Antibody substitutions against a GmrSD N-terminal domain protein

An aspartate on a short helix stood out at this site, with an isoleucine beside it and a phenylalanine in the loop beyond. The target was a GmrSD restriction endonucleases N-terminal domain-containing protein from Hyphomicrobiales, and the binder was an antibody Fv, numbered sequentially along each chain. All structures and binding changes were computed, and none was measured at the bench.

Target sequence: MTDLFTALEDSDVVAQVVDEARREARYIVTDFTFEIITTKFREEAESEGDIYVPDYQRKLAWTEAQQSYLIESLILRYPIPPLFFYDIRGRLEIVDGTQRVRSMVRFARGDLALQKLEKLDILNGFHFDQLPEPVRLRLNNTPVRAFVLDDATEAGLRADLFRRLKHVRPDASGRRSSQRCIQRRLHGFDCGMCRI

Starting design: VH: QVQLVQSGAEVKKPGSSVKVSCKASGGFFDGSLIIWVRQAPGQGLEWMGRILVYNGATNYAQKFQGRVTITADKSTTTAYMELSSLRSEDTAVYYCARTDLDLLEVAFDDWGQGTLVTVSS VL: DIQMTQSPSTLSASVGDRVTITCRASQSISSNLAWYQQKPGKAPKLLIYKASNLQSGVPSRFSGSGSGTEFTLTISSLQPDDFATYYCQQSFDLPETFGQGTKLEIK

The predicted pose of the binder on its target:
């Protein structure tokens, strides 16, 4: 076997190593609309395509103001962090984005009245079904970026893909830095800190 | 550009109801967010509630919940505020005000002239 | 409900003076604040929206500033027509509460 330093000098060997790493990385990038996410969410996943929260991530911790801020961002189509799912036999387990998904579902079901909006303060006090129809249609069709990771992907590779795909950004939702969560995953698999 | 003309002053007895009208001319009435505000003699402005004309959705201040009804008639471009179970402390000037939904921000730039409602035995 | 507290309650000033009226919110309201002018027997008139945006047709001597909990309305050179009561209003949370008012009297 060629050692690593010799292999790095050989352009054909480098290309082969890159191709093998790509073949081992099993994920897709897709955009789910707000409507699809809220329609597919289930407390207990039963069917292919169902989106669910694992039991250890069930608690909704965001305030209604934080939930409303997310909905405003979606209506305005401001960038929001992507969602991360594991594909487990056709069902989508939320890896990152539990608070965002629960907020979307709660609003779509009429359980949230928008409050404390900064940009669209005209919508303060409205439930989903009270939105003007053009606004409701715009929200339903708003794309949300998602990474769907194959469950068969090796755990070390999944952690590496998650870290590289989840860019660290200032967190407008009050959620703690994802960088600290990724770092703890890498060091000891104590991912209980990737909570909410 | 939008003009809001309110109904005339009213004198009412305690326990009765009053219905104040607010007729809009100019602009797009269906795209209006209309608030109702009152001002007791020598006092400040008090927000009572609002209506989104497009779909009739309303919000009321808790103080008036159960006594106030705000409606809009698109065919006559008129909003209404009805206050029931009147008391002497409901004596005030009642205003309607409008902002355009298309502005995506709350800025009440059109006001009615006000309607004095006097509640006395 | 978000309380809006204006100061001073009454302000006496001369033509040509710079005057400042303050509005304080009981909690952060971002920049979701409007200023209104009301003359006796008349409806309020919008001056400033979203804390600092001058409404069309309002003289440029009026300006607004602030965010969070502290807001000011400034008249850079007071004119006789500016005698009125001034109100702030927040649109951050329902009900959209007003300040108690500031009566501006010209000496």
């Amino acid at each position: 076997m060629t050692d690593l330093f010799t292999a790095l000098e050989d352009s054909d060997v480098v290309a082969q190593v890159v191709d093998e790493a790509r073949r081992e990385a099993r994920y897709i990038v897709t955009d789910f609309t707000f409507e699809i996410i809220t329609t597919k969410f289930r407390e207990e996943a039963e069917s292919e395509g169902d989106i669910y929260v694992p039991d250890y991530q069930r608690k909704l911790a965001w305030t209604e103001a934080q939930q409303s801020y997310l909905i405003e961002s979606l209506i305005l189509r401001y960038p929001i962090p992507p969602l991360f799912f594991y594909d487990i036999r056709g069902r989508l387990e939320i890896v990152d984005g539990t608070q965002r998904v629960r907020s979307m579902v709660r609003f779509a079901r009429g359980d949230l009245a928008l409050q404390k909006l900064e940009k669209l303060d005209i919508l303060n006090g409205f439930h989903f079904d009270q939105l003007p129809e053009p606004v409701r249609l715009r929200l339903n069709n708003t794309p949300v970026r998602a990474f769907v990771l194959d469950d068969a992907t090796e755990a070390g590779l999944r952690a590496d893909l998650f870290r590289r795909l989840k860019h660290v950004r200032p967190d407008a939702s009050g959620r703690r830095s994802s960088q600290r969560c990724i770092q703890r995953r890498l060091h000891g698999f104590d991912c209980g800190m990737c909570r909410i | 550009q939008v003009q809001l003309v309110q109904s005339g002053a009213e004198v009412k007895k305690p326990g009765s109801s009053v219905k104040v009208s607010c007729k809009a001319s100019g602009g797009f009435f269906d795209g209006s967010l209309i608030i109702w505000v009152r001002q007791a003699p020598g006092q400040g402005l008090e927000w009572m509630g609002r209506i989104l004309v497009y779909n009739g959705a309303t919000n009321y201040a808790q103080k008036f919940q159960g006594r106030v009804t705000i409606t809009a008639d698109k065919s006559t471009t008129t909003a209404y505020m009805e206050l029931s179970s009147l008391r002497s402390e409901d004596t005030a000037v009642y205003y309607c005000a409008r902002t355009d939904l298309d502005l995506l921000e709350v800025a009440f730039d059109d006001w009615g002239q006000g309607t004095l409602v006097t509640v006395s035995s | 409900d978000i309380q809006m507290t204006q100061s001073p309650s009454t302000l006496s000033a001369s033509v040509g003076d710079r005057v400042t009226i303050t509005c304080r919110a009981s909690q952060s309201i971002s920049s979701n604040l409007a200023w209104y002018q009301q003359k006796p027997g008349k409806a309020p008139k919008l001056l400033i929206y979203k804390a600092s945006n001058l409404q069309s047709g309002v003289p440029s001597r009026f300006s607004g500033s602030g965010s969070g909990t502290e807001f000011t309305l400034t008249i850079s050179s007071l004119q006789p027509d500016d005698f009125a009561t001034y109100y702030c209003q927040q649109s951050f949370d329902l009900p959209e509460t007003f300040g108690q008012g500031t009566k501006l009297e010209i000496k």

In the starting model, the light chain met the target's K116 to D121 stretch and N124, while the heavy chain covered I122, F126 and the region around P132. Each mutant was made from, and compared with, the best design so far, called the working design.

Heavy-chain L101N with light-chain N32Q and F92T was predicted to diminish binding sharply. L101 had rested on the target's I122, N32 had hydrogen-bonded to the L117 backbone, and F92 had lain against K116. The mutant gave no reliable pose. Trading hydrophobic side chains for polar ones may have cost packing, but the substitutions could not be separated.

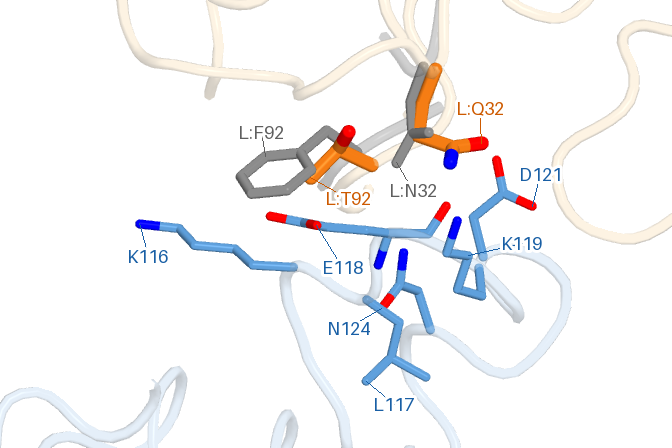
Light-chain F92T and N32Q on the earlier pose near target K116, L117 and E118, with old side chains gray, new ones orange and target residues blue. Here and below, any dashes link polar atoms that lie close in one sampled model; the discussion ignores those that don't recur across predictions.

Heavy-chain Y54W with light-chain S91L and F92L had a strongly negative predicted effect. Y54 had covered target P132 to P134, and S91 had hydrogen-bonded to D121, which a leucine side chain cannot do. F92 also lost the ring that had met K116. With no dependable model of the complex, the cause stayed uncertain.

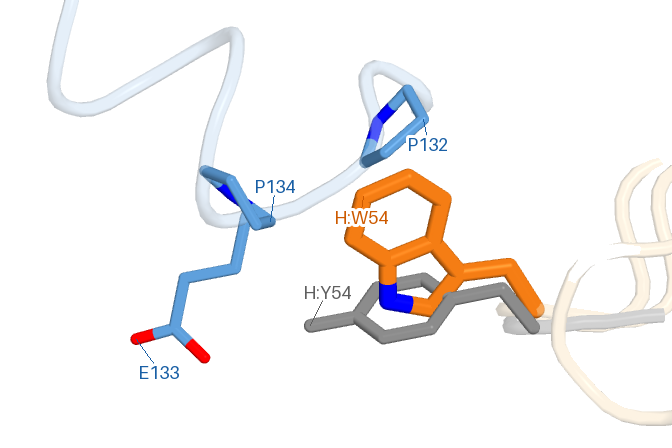
Heavy-chain Y54W on the earlier pose, beside target P132, E133 and P134.

Heavy-chain D100P with light-chain S91T was predicted to boost binding, and both entered the working design. Threonine kept a hydroxyl and the hydrogen bond to target D121, though the backbone bond to N124 went. Position 100 only grazed I122 before and after. Elsewhere, light-chain N32 gained a hydrogen bond to D121, and heavy-chain L104 settled against I122 and V135. The benefit may have come from this adjustment of neighbors.

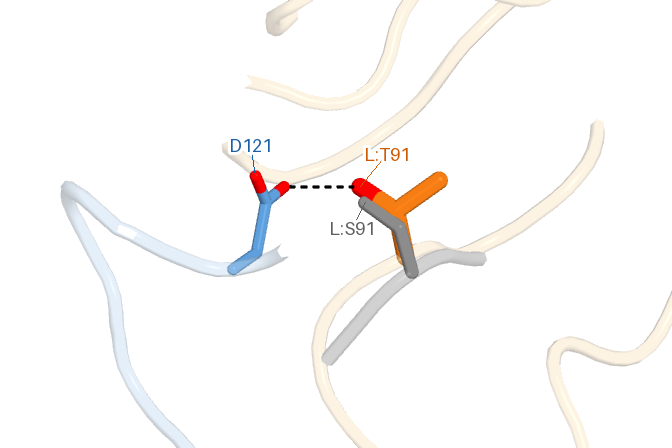
Light-chain S91T beside target D121.

Heavy-chain E105G alone was predicted to diminish binding greatly. E105 had made only glancing contact with target K119, D121 and I122, yet the mutant could not be placed with confidence. Such light contact did not explain the loss; glycine may have loosened CDR-H3.

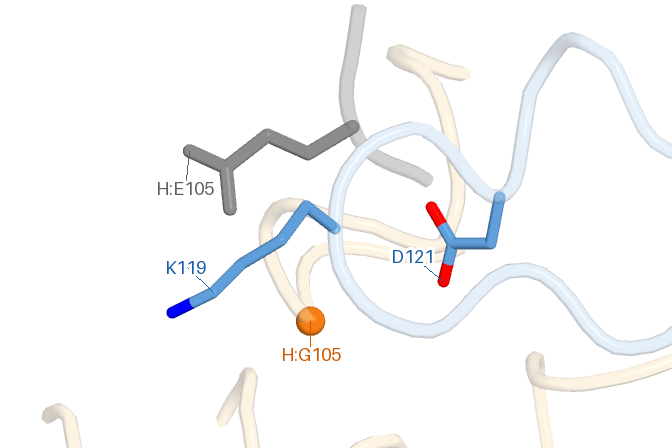
Heavy-chain E105G on the earlier pose, near target K119 and D121.

For heavy-chain L52Y with light-chain L94K, the predicted effect was large and negative. L52 had sat against target F126 and P132, while L94 had just brushed N124 and G125. No trustworthy pose emerged. Tyrosine may have crowded the hydrophobic patch, although the new lysine could also have been responsible.

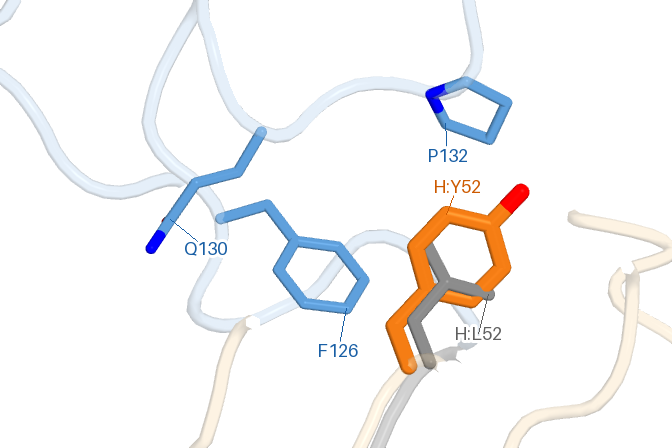
Heavy-chain L52Y on the earlier pose, with target F126, Q130 and P132.

Heavy-chain A57H with light-chain N32K was predicted to diminish binding severely. The small A57 had fitted against target F126 and Q130, and N32 had hydrogen-bonded to D121 and the E118 backbone. The complex was no longer well defined. Lysine might seem suited to these acidic residues, but either larger side chain could have disturbed a close fit.

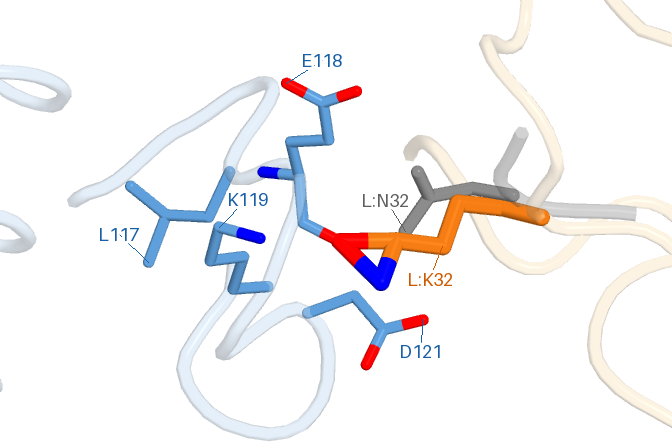
Light-chain N32K near target L117, E118, K119 and D121.

Heavy-chain Y54D had a positive predicted effect and was kept. The tyrosine had leaned on target P132 and E133, whereas aspartate hardly reached them. Less contact did not itself explain the gain; perhaps a bulky ring at this edge had hindered the seating of the other loops.

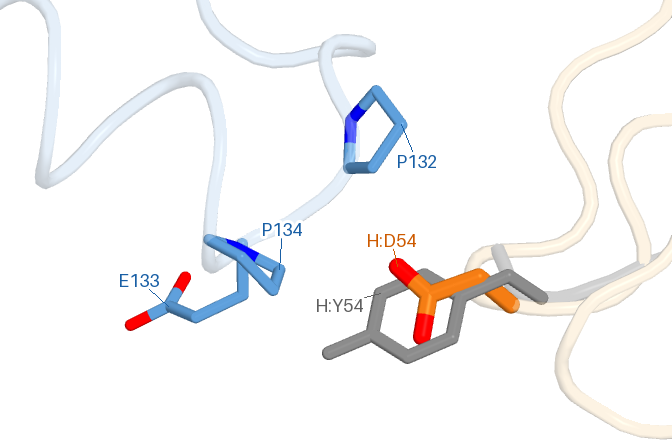
Heavy-chain Y54D beside target P132, E133 and P134.

Heavy-chain R50F with light-chain N32Y and K50N was predicted to diminish binding drastically. R50 had hydrogen-bonded to the backbone of target I122 and N124 and lain on F126. N32 had hydrogen-bonded to D121, and K50 had formed a salt bridge with it. The mutant had no credible pose, plausibly because polar anchors on both chains were replaced at once.

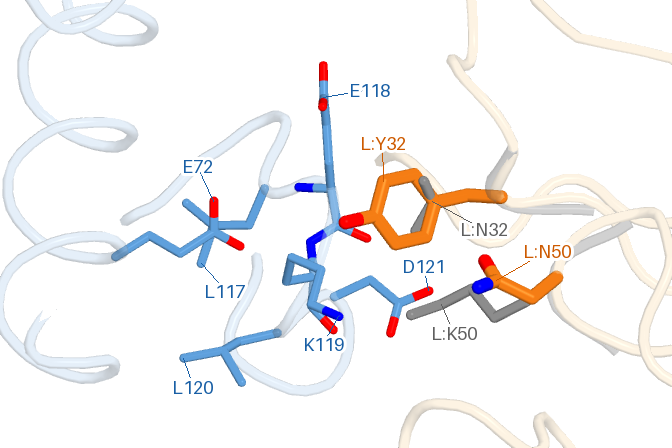
Light-chain N32Y and K50N on the earlier pose, around target E118, K119 and D121.

Heavy-chain P100D with L101I gave a strongly negative predicted effect. P100 had scarcely met target I122, while L101 had packed against it. The modelled placement became unreliable. Isoleucine is hydrophobic too, but its branch near the backbone may have fitted poorly; the return to aspartate was not tested alone.

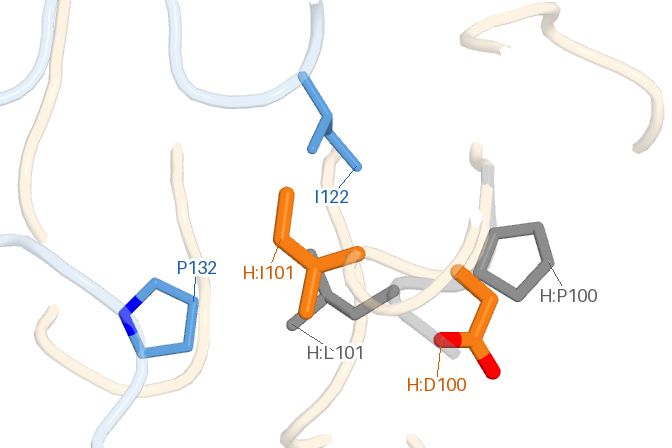
Heavy-chain L101I and P100D on the earlier pose, near target I122 and P132.

Heavy-chain R50M with L52W was predicted to diminish binding by a wide margin, and no convincing pose was found. Methionine could not replace arginine's hydrogen bonds to the target's I122 and N124 backbone. Tryptophan, like tyrosine earlier, may have been too large for leucine's place against F126 and P132.

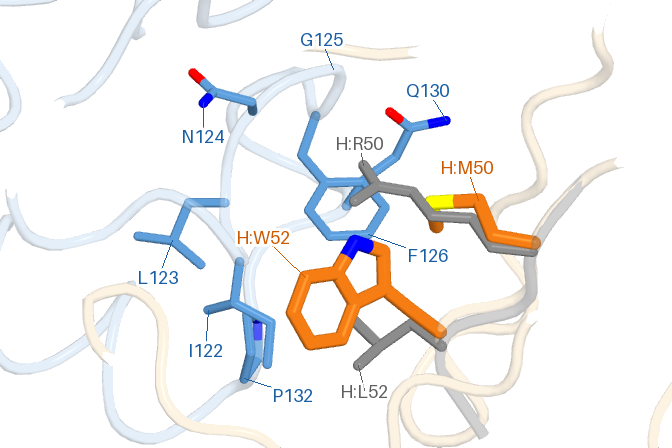
Heavy-chain L52W and R50M on the earlier pose, with target I122, N124, F126 and P132.

Heavy-chain N59L, V106N and A107K together were predicted to boost binding and were carried forward. L59 exchanged a hydrogen bond to the target's G125 backbone for packing on G125 and F126, a reasonable setting for leucine. N106 stayed against D121 and I122 without valine's backbone bond, and position 107 had no lasting contact either way. Light-chain N32 gained a bond to the L117 backbone and L94 met N124, while heavy-chain T99 left I122. No single substitution could be credited.

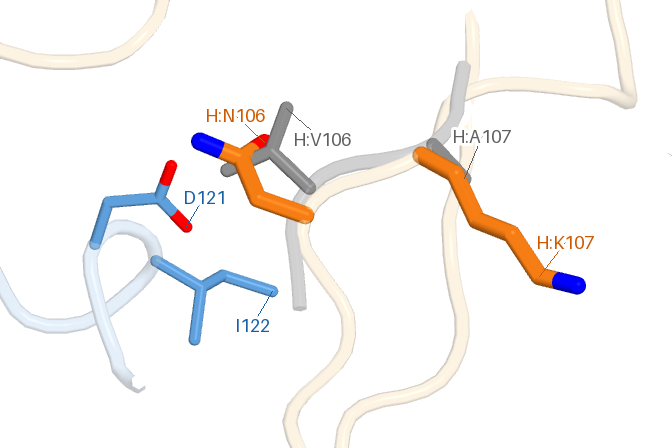
Heavy-chain V106N and A107K near target D121 and I122.

Heavy-chain D54R left predicted binding essentially unchanged and was not adopted. Neither side chain held a stable contact, even with target E133 nearby. This indifference to charge suggested that Y54D had helped by removing the ring.

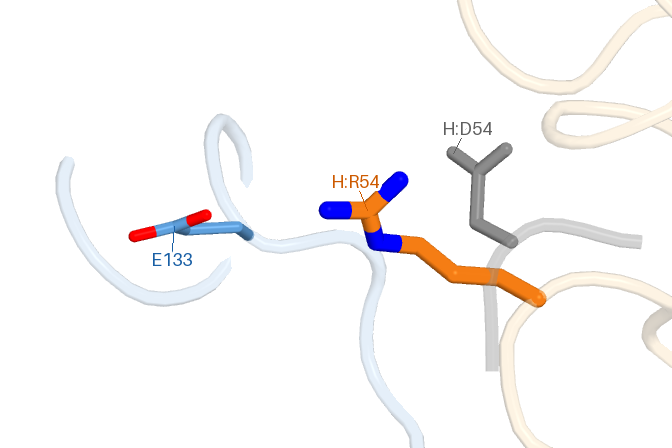
Heavy-chain D54R near target E133.

With heavy-chain L52I and L59N and light-chain T91S, the predicted effect was negative. Position 52 shifted from target P132 to F126, and N59 gave up packing to regain its bond to the G125 backbone. S91 kept the D121 bond and recovered the one to N124, while light-chain F92 regained a backbone bond to K116. The added hydrogen bonds did not pay off, perhaps because hydrophobic fit suffered, and the working design stood.

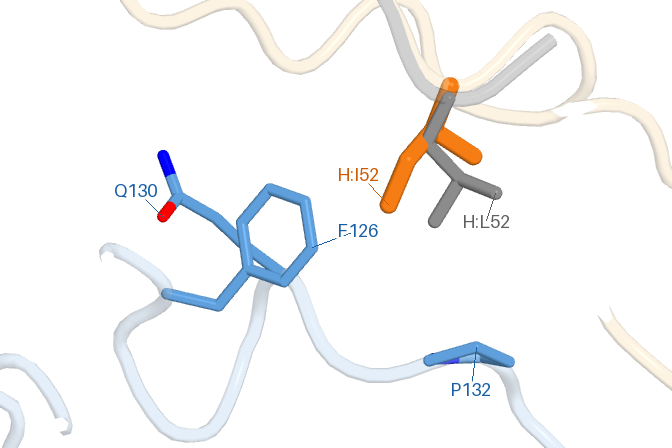
Heavy-chain L52I with target F126, Q130 and P132.

Heavy-chain D54R, P100D and L101F were predicted to boost binding and were all retained. Leucine had reached only target I122, whereas F101 spanned I122, L123, F126 and P132. R54 made no persistent contact, and D100 only skimmed I122. Heavy-chain A57, L59 and L104 let go of Q130, G125 and L120, respectively. The ring filling a hydrophobic patch was the likeliest explanation, though it was not isolated. The result also showed that aspartate at 100 could be accommodated.

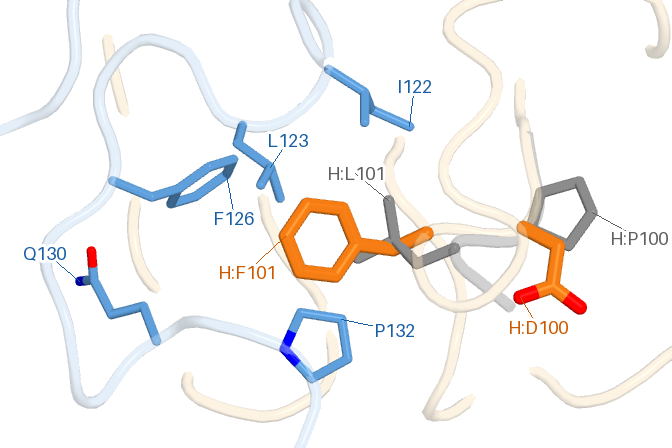
Heavy-chain L101F and P100D, with the old binder laid onto the new pose, among target I122, L123, F126 and P132.

That mutant was the best overall, with a confidently modelled interface and predicted binding far above the start. It carried heavy-chain Y54R, N59L, L101F, V106N and A107K and light-chain S91T.

Final design: VH: QVQLVQSGAEVKKPGSSVKVSCKASGGFFDGSLIIWVRQAPGQGLEWMGRILVRNGATLYAQKFQGRVTITADKSTTTAYMELSSLRSEDTAVYYCARTDFDLLENKFDDWGQGTLVTVSS VL: DIQMTQSPSTLSASVGDRVTITCRASQSISSNLAWYQQKPGKAPKLLIYKASNLQSGVPSRFSGSGSGTEFTLTISSLQPDDFATYYCQQTFDLPETFGQGTKLEIK

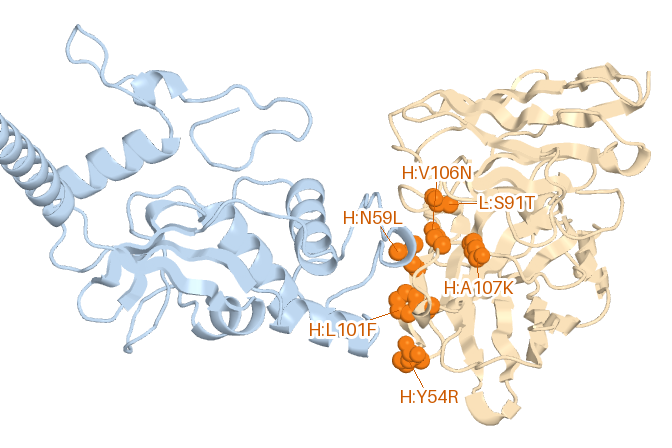
The whole final complex, target pale blue and binder pale orange, with side chains that differ from the start as orange spheres.

The predictions favored polar partners around target D121: a lysine at light-chain 50, an asparagine at 32 and a small hydroxyl side chain at 91, with light-chain F92 against K116 and L117. They favored hydrophobic cover for the target's I122, L123, F126, P132 and V135, supplied by heavy-chain F101 and leucines at 33, 52 and 104. Heavy-chain R50 joined the N124 backbone to packing on F126.

The clearest things to avoid, each supported by a single substitution, were glycine at heavy-chain 105 and tyrosine at heavy-chain 54, where either charge was tolerated. Large rings at heavy-chain 52, asparagine or isoleucine at heavy-chain 101, and replacements of heavy-chain R50 or light-chain N32, K50 and F92 were also disfavored, though only in combinations.